# Shaping an antibody against a DUF3558 protein

Our target is a DUF3558 domain-containing protein from Amycolatopsis, possibly a single domain of it: MDPCSLLDPADRSTAGLNVLGVAKEINGARACDWTVPATFGVTITVDERNGLADLEVARKTATKTKVGGRDALKVADKKAADGTCAVLLGMGEKASVQIDVSNTNFTDTPLACERAVTVAGLAEPKLP

Our starting binder is an antibody Fv: VH: EVQLVESGGGLVQPGGSLRLSCAASGFSILGYAMHWVRQAPGKGLEWVAAISAIMGVTYYADSVKGRFTISADTSKNTAYLQMNSLRAEDTAVYYCSRETSIEGFAVWGQGTLVTVSS VL: DIQMTQSPSSLSASVGDRVTITCRASQDIYKYVAWYQQKPGKAPKLLIYSASNLYSGVPSRFSGSRSGTDFTLTISSLQPEDFATYYCQQYNVYPYTFGQGTKVEIK

Structure prediction before any mutation:
Amino acid sequence: MDPCSLLDPADRSTAGLNVLGVAKEINGARACDWTVPATFGVTITVDERNGLADLEVARKTATKTKVGGRDALKVADKKAADGTCAVLLGMGEKASVQIDVSNTNFTDTPLACERAVTVAGLAEPKLP
Amino acid sequence: EVQLVESGGGLVQPGGSLRLSCAASGFSILGYAMHWVRQAPGKGLEWVAAISAIMGVTYYADSVKGRFTISADTSKNTAYLQMNSLRAEDTAVYYCSRETSIEGFAVWGQGTLVTVSS
Amino acid sequence: DIQMTQSPSSLSASVGDRVTITCRASQDIYKYVAWYQQKPGKAPKLLIYSASNLYSGVPSRFSGSRSGTDFTLTISSLQPEDFATYYCQQYNVYPYTFGQGTKVEIK
Repeated sequence: MDPCSLLDPADRSTAGLNVLGVAKEINGARACDWTVPATFGVTITVDERNGLADLEVARKTATKTKVGGRDALKVADKKAADGTCAVLLGMGEKASVQIDVSNTNFTDTPLACERAVTVAGLAEPKLP
Repeated sequence: EVQLVESGGGLVQPGGSLRLSCAASGFSILGYAMHWVRQAPGKGLEWVAAISAIMGVTYYADSVKGRFTISADTSKNTAYLQMNSLRAEDTAVYYCSRETSIEGFAVWGQGTLVTVSS
Repeated sequence: DIQMTQSPSSLSASVGDRVTITCRASQDIYKYVAWYQQKPGKAPKLLIYSASNLYSGVPSRFSGSRSGTDFTLTISSLQPEDFATYYCQQYNVYPYTFGQGTKVEIK
């Protein structure tokens, strides 16, 4: 599954990401990275080897949630206040998708989480 | 019914300013990219600006960058185009439009005319 | 910026004729082309999106196709209400860009 294909042009417009995504590989998993200069960045990583239960996540930073009825985890360290947030989407028991957001305003973690949930909501309908 | 209604057009001298409004009903502008597209009399369509209100991000055509500002007030469900340092070549009908992930620009307002003339 | 080169600039045709309008993108934009109809004094109206998908409520005589960076709008049997100007538009990346338009006149 190509992570760069999880956001259509209109999804990118809604997400404020109307820039070209850059394909990457992160620890053997395919990823796509969008950077909006001076504003924020988004990385979507497709992990075909690890479901939500397989991922090591700092326990105090994770909250169980739903995105479009799909099991998800929202991950942020509000005490670190580093302007980052991730949403992890389950793809069955053996695979997952991770959406990471980082803001240039390093103290606005709530905004990073709002952005991460928004991107996750746009990508989720594309998943099996 | 989904609708967009532009307002705020009029006659203005070069160097002047106007603010256009795009009032939306039947949907929340928070969930969509909102755009301004203009058409000079007898000419084709030109994309002007876009905003993602939920993400707080804006984009502009080079022809208006630094002079125009797109914004949104989600509590009023309205997008705006602040136009400063207006030039004769900015004379056009200004349309707002909503973009969705699968339909391009399916929803347009009726347009509002801006005339920049001395 | 992506240039959309539309042709012809104008045409005259009779009711019942098959009409073909083309656009060429200056670089790859995949299938992210829309076609619009605009009548005098009115906002543009979406006909086709994603190169070939008919928008809801648009008559089936309208169709779109893609071959690489070449895109085509076809009206299979021109009707009197099809007098209008037609625009293609790429929406792959900002700035979104339009073709210059094709004015269709009914004889």

Antibody residues carry HC for heavy chain or LC for light chain, and residues without a prefix belong to the target. Numbering runs sequentially along each chain. Every structure and binding effect here is predicted by computer, and none is measured.

Let's look at the site. It centres on a short target helix, P9 to A15, and the loop that follows. HC E99, LC Y94 and LC Y96 hydrogen-bond to S13, while HC S52 bonds to the backbone of T14. At one end, LC Y32 and LC Y91 rest against P9. At the other, HC I54 and HC M55 reach a neighbouring helix around T118.

Each round mutates the best design so far, which we call the template, and is compared with it.

## Round 1: LC Y91A

The binder bearing LC Y91A is predicted to engage the target more tightly than the template does. The tyrosine in CDR-L3 lies against P9, whereas alanine hardly reaches it. Losing a contact doesn't explain a gain, though removing the bulky ring may let the surrounding loops settle better. We keep the mutation.

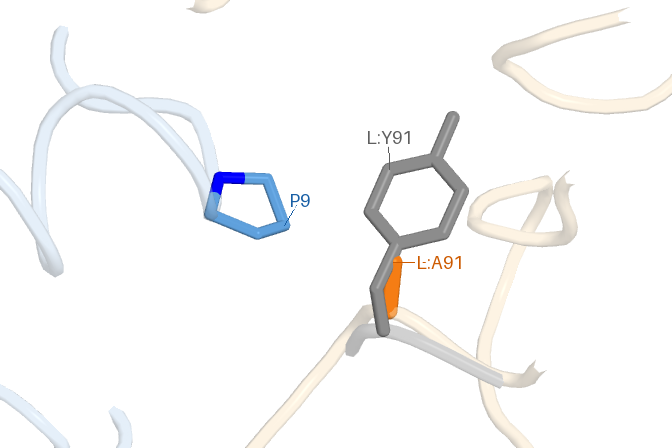
LC Y91A beside target P9, with the old side chain gray, the new one orange and the target blue. Here and below, any dashes link polar atoms that lie close in one sampled model; only those that persist from model to model count as bonds in the text.

## Round 2: HC Y59S and HC S101R

If the binder is given HC Y59S and HC S101R, it is predicted to bind better. In CDR-H2, the tyrosine covers G16 and N18 and bonds to their backbone, while serine makes no lasting contact here. In CDR-H3, a serine that skims D8, A10 and D11 becomes an arginine long enough to hydrogen-bond to T14. LC Y96 also picks up a bond to N18. We can't divide the credit from this pair alone, and both mutations join the template.

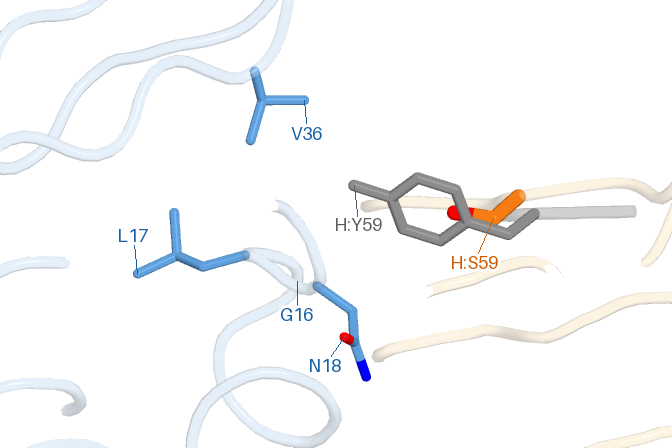
HC Y59S with target G16, L17, N18 and V36.

## Round 3: HC S52Y

HC S52Y seems to diminish predicted affinity sharply. This CDR-H2 serine bonds to the backbone of T14, and with tyrosine the antibody can't be placed reliably on the target. Presumably a ring won't fit where a small hydroxyl approaches the main chain so closely. The serine stays.

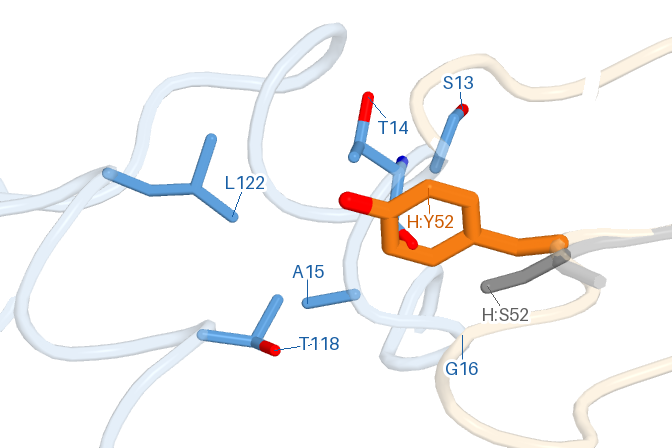
HC S52Y laid onto the earlier design's pose, with target S13 to G16, T118 and L122.

## Round 4: HC R101S and LC A91Y

The binder bearing HC R101S and LC A91Y is expected to engage the target far less tightly than the template does. Both restore starting residues, removing the arginine that bonds to T14 and returning bulk to the position near P9. No dependable binding geometry emerges, so we can't read new contacts. Only HC Y59S remains of our changes, and it evidently can't sustain the gains alone. We discard the pair.

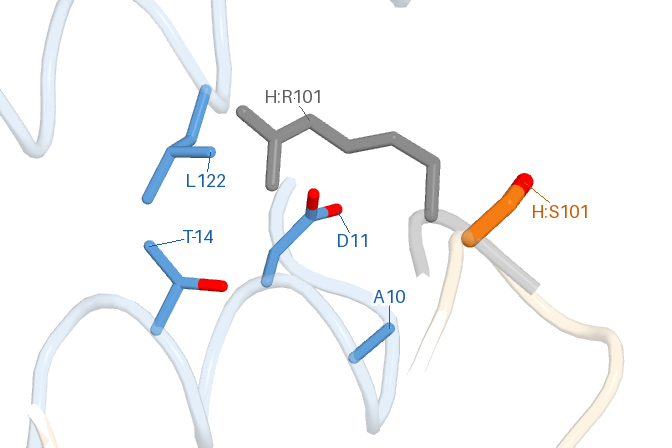
HC R101S with target A10, D11, T14 and L122.

## Round 5: HC R101A

Given HC R101A, the binder is expected to bind worse. Alanine only grazes A10 and has no polar group to replace the bond to T14. This single mutation shows that the arginine contributes, probably through its reach and its hydrogen bonding, so we keep arginine.

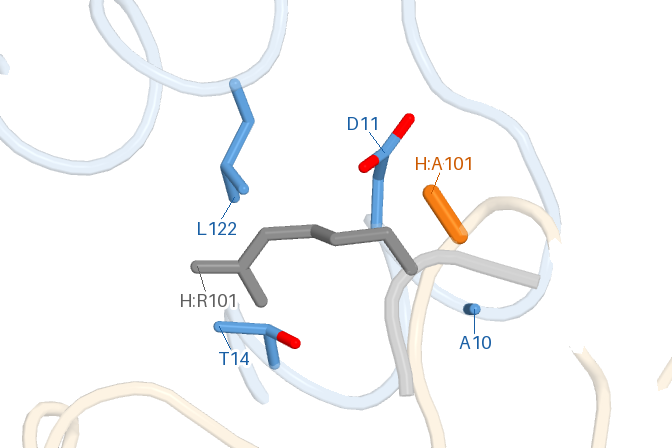
HC R101A with target A10, D11, T14 and L122.

## Round 6: HC I54T and HC R101N

Together, HC I54T and HC R101N seem to leave computed affinity about intact. In CDR-H2, threonine gives up most of isoleucine's packing against T118. Asparagine loses the bond to T14 and just brushes A10, but HC E103 gains a hydrogen bond to the A10 backbone. That may compensate, so the arginine appears replaceable in some settings. With no clear gain, the template stands.

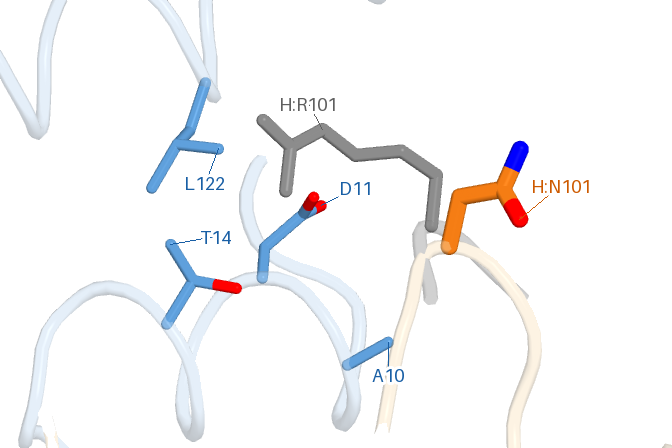
HC R101N with target A10, D11, T14 and L122.

## Round 7: HC M55S and LC A91E

The binder bearing HC M55S and LC A91E is predicted to hold the target less tightly than the template does. The CDR-H2 methionine spreads across A15, F40, R115 and T118, and its backbone bonds to R115. Serine makes only glancing contact with A15, G16 and R115.

The glutamate, like alanine, scarcely meets P9, while LC Y32 gains a bond to D8. Lost hydrophobic packing is the plausible cost, although the added charge could matter too. We keep neither.

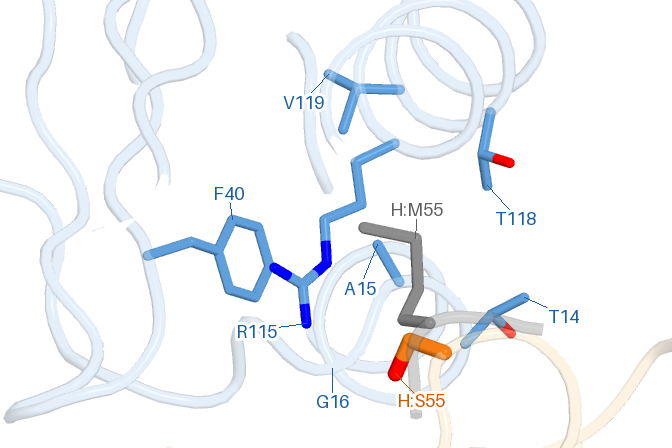
HC M55S among target T14 to G16, F40, R115, T118 and V119.

## Round 8: HC G31N and HC T100A

If we give the binder HC G31N and HC T100A, it is expected to bind better. Before and after, HC position 31 in CDR-H1 only skirts T14, and HC position 100 in CDR-H3 only skirts A10. The contacts don't explain the gain, which might come from loop shape. Both mutations go forward.

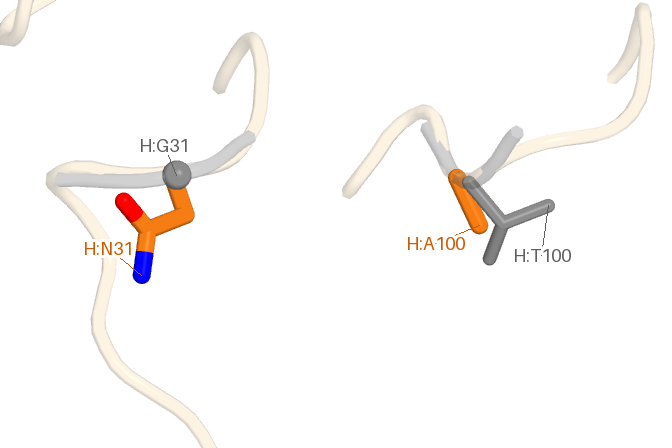
HC G31N and HC T100A, with no target residue close enough to draw.

## Round 9: LC Y32W and LC Y96W

LC Y32W with LC Y96W seems to diminish modelled affinity. In CDR-L1, tryptophan lies against P9 much as tyrosine does. In CDR-L3, it loses the tyrosine's hydrogen bonds to S13 and N18, and that missing hydroxyl is our likeliest suspect.

Elsewhere, LC V93 and LC Y94 gain contacts with N18, and HC E103 no longer sits near the similarly charged D8. None of this rescues the pair, so both tyrosines stay.

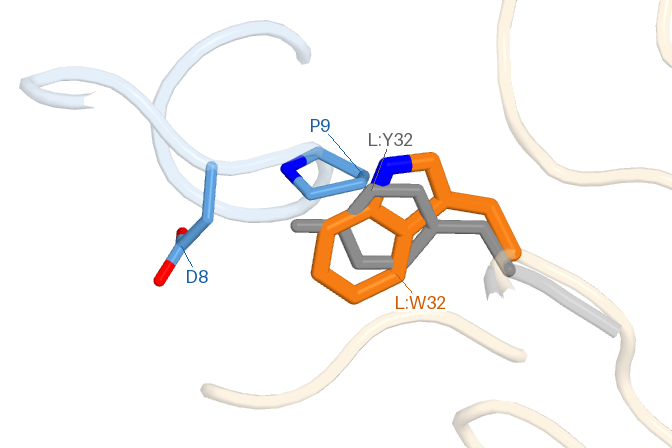
LC Y32W with target D8 and P9.

## Round 10: HC I102D

The binder bearing HC I102D is predicted to engage the target more tightly than the template does. This CDR-H3 isoleucine hardly meets A10, and the aspartate lands near D8, where we would expect repulsion.

But look at the neighbours. HC E99 now packs against A10, and HC E103 leaves its own unfavourable position near D8. Those shifts may outweigh the new charge, as well as the packing lost between HC E103 and P9 and between HC V57 and F40. The aspartate joins the template.

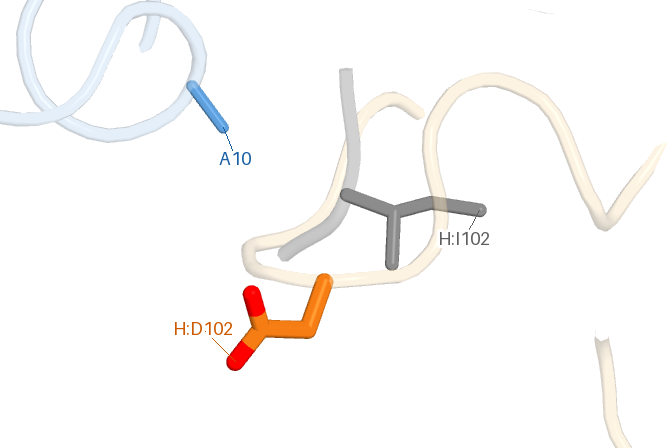
HC I102D with target A10.

## Round 11: HC S52T and LC N92R

With HC S52T and LC N92R, the binder is predicted to bind far worse. In the template, the serine bonds to the T14 backbone, and the CDR-L3 asparagine holds R12 through both backbone and side chain. The variant has no trustworthy placement. Threonine's extra methyl may crowd the helix, or arginine may repel R12, but we can't separate the two. We drop both.

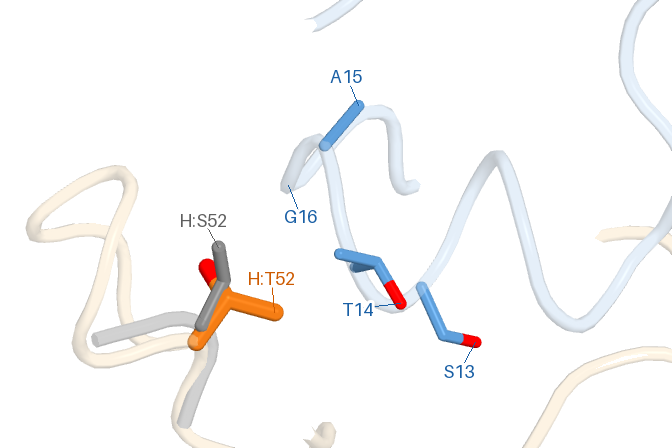
HC S52T with target S13, T14, A15 and G16.

## Round 12: HC A33P and HC A100G

HC A33P with HC A100G seems to lower predicted affinity. In CDR-H1, proline keeps alanine's contact with S13 and adds T14. In CDR-H3, glycine remains at the fringe of A10. LC V93 gains packing against V19, while HC E99 loses its packing against A10. That loss may matter, as may the way proline stiffens a backbone and glycine loosens it. The template is unchanged.

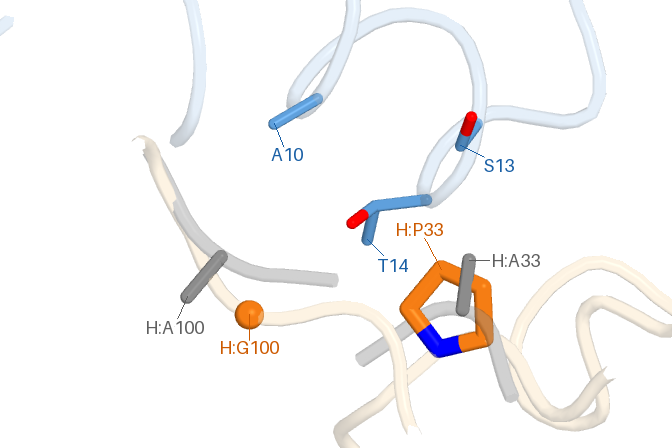
HC A33P and HC A100G with target A10, S13 and T14.

## Round 13: HC N31K

The binder bearing HC N31K is expected to engage the target about as tightly as the template does. Lysine, like asparagine, merely brushes T14, suggesting that this edge position has room for extra length and charge. We retain asparagine.

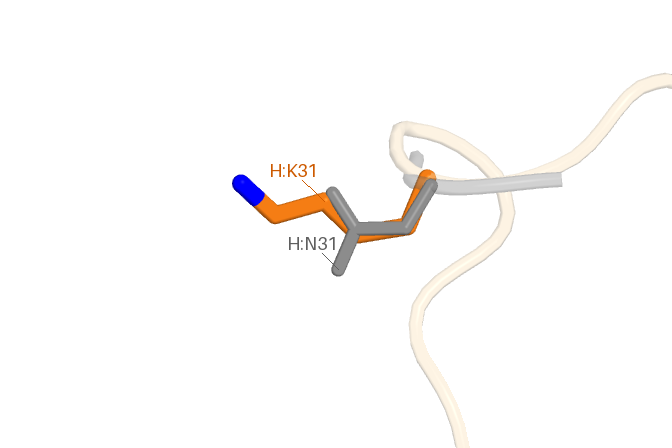
HC N31K, with no target residue close enough to draw.

## Round 14: HC I54P and HC T58P

Given HC I54P and HC T58P, the binder is predicted to bind much as before. Both sit in CDR-H2. The first proline trades packing against T118 for T14, and the second, like threonine, stays marginal to N18. HC M55 loses its backbone bond to R115, so that bond is perhaps dispensable, or offset by the new packing. We keep the template.

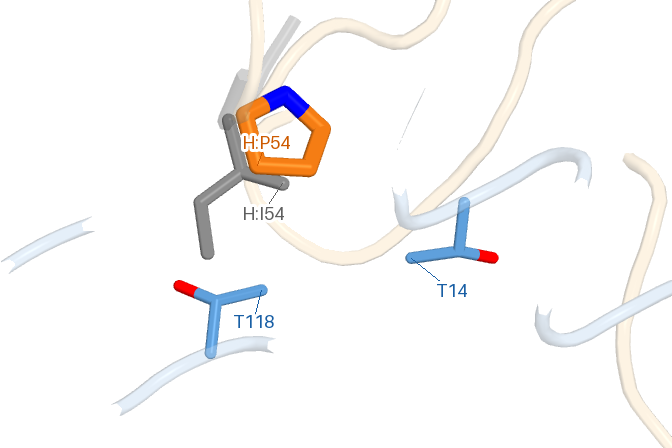
HC I54P with target T14 and T118.

## What this target asks of a binder

Our best design is the one from round 10: VH: EVQLVESGGGLVQPGGSLRLSCAASGFSILNYAMHWVRQAPGKGLEWVAAISAIMGVTSYADSVKGRFTISADTSKNTAYLQMNSLRAEDTAVYYCSREARDEGFAVWGQGTLVTVSS VL: DIQMTQSPSSLSASVGDRVTITCRASQDIYKYVAWYQQKPGKAPKLLIYSASNLYSGVPSRFSGSRSGTDFTLTISSLQPEDFATYYCQQANVYPYTFGQGTKVEIK

It carries LC Y91A with HC G31N, HC Y59S, HC T100A, HC S101R and HC I102D. It is predicted to bind far better than the start, with a confidently modelled interface. In this complex, HC S59 hydrogen-bonds to N18, and HC R101 forms a salt bridge with D11, although it also lies near the positive K126.

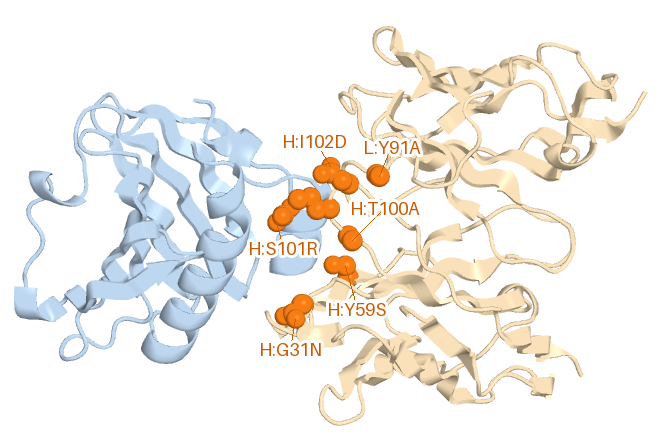
The whole final complex, with the target pale blue, the binder pale orange and side chains that differ from the start as orange spheres.

So what do the predictions favor? First, a close polar fit around the short helix: a small serine at HC 52 for the T14 backbone, HC E99, LC Y94 and LC Y96 bonding to S13, and LC N92 holding R12. They also favor packing on either side, with an aromatic ring at LC 32 against P9 and a long hydrophobic side chain at HC 55 spanning both helices. Several of these preferences rest on contacts or paired mutations, so they remain tentative.

Single mutations support alanine over tyrosine at LC 91, arginine over alanine at HC 101, and aspartate over isoleucine at HC 102. HC positions 31, 54 and 58 look more forgiving.

The clearest thing to avoid is bulk at HC 52. Paired mutations also caution against a positive charge facing R12, tryptophan at LC 96, shrinking HC M55, and combining proline at HC 33 with glycine at HC 100.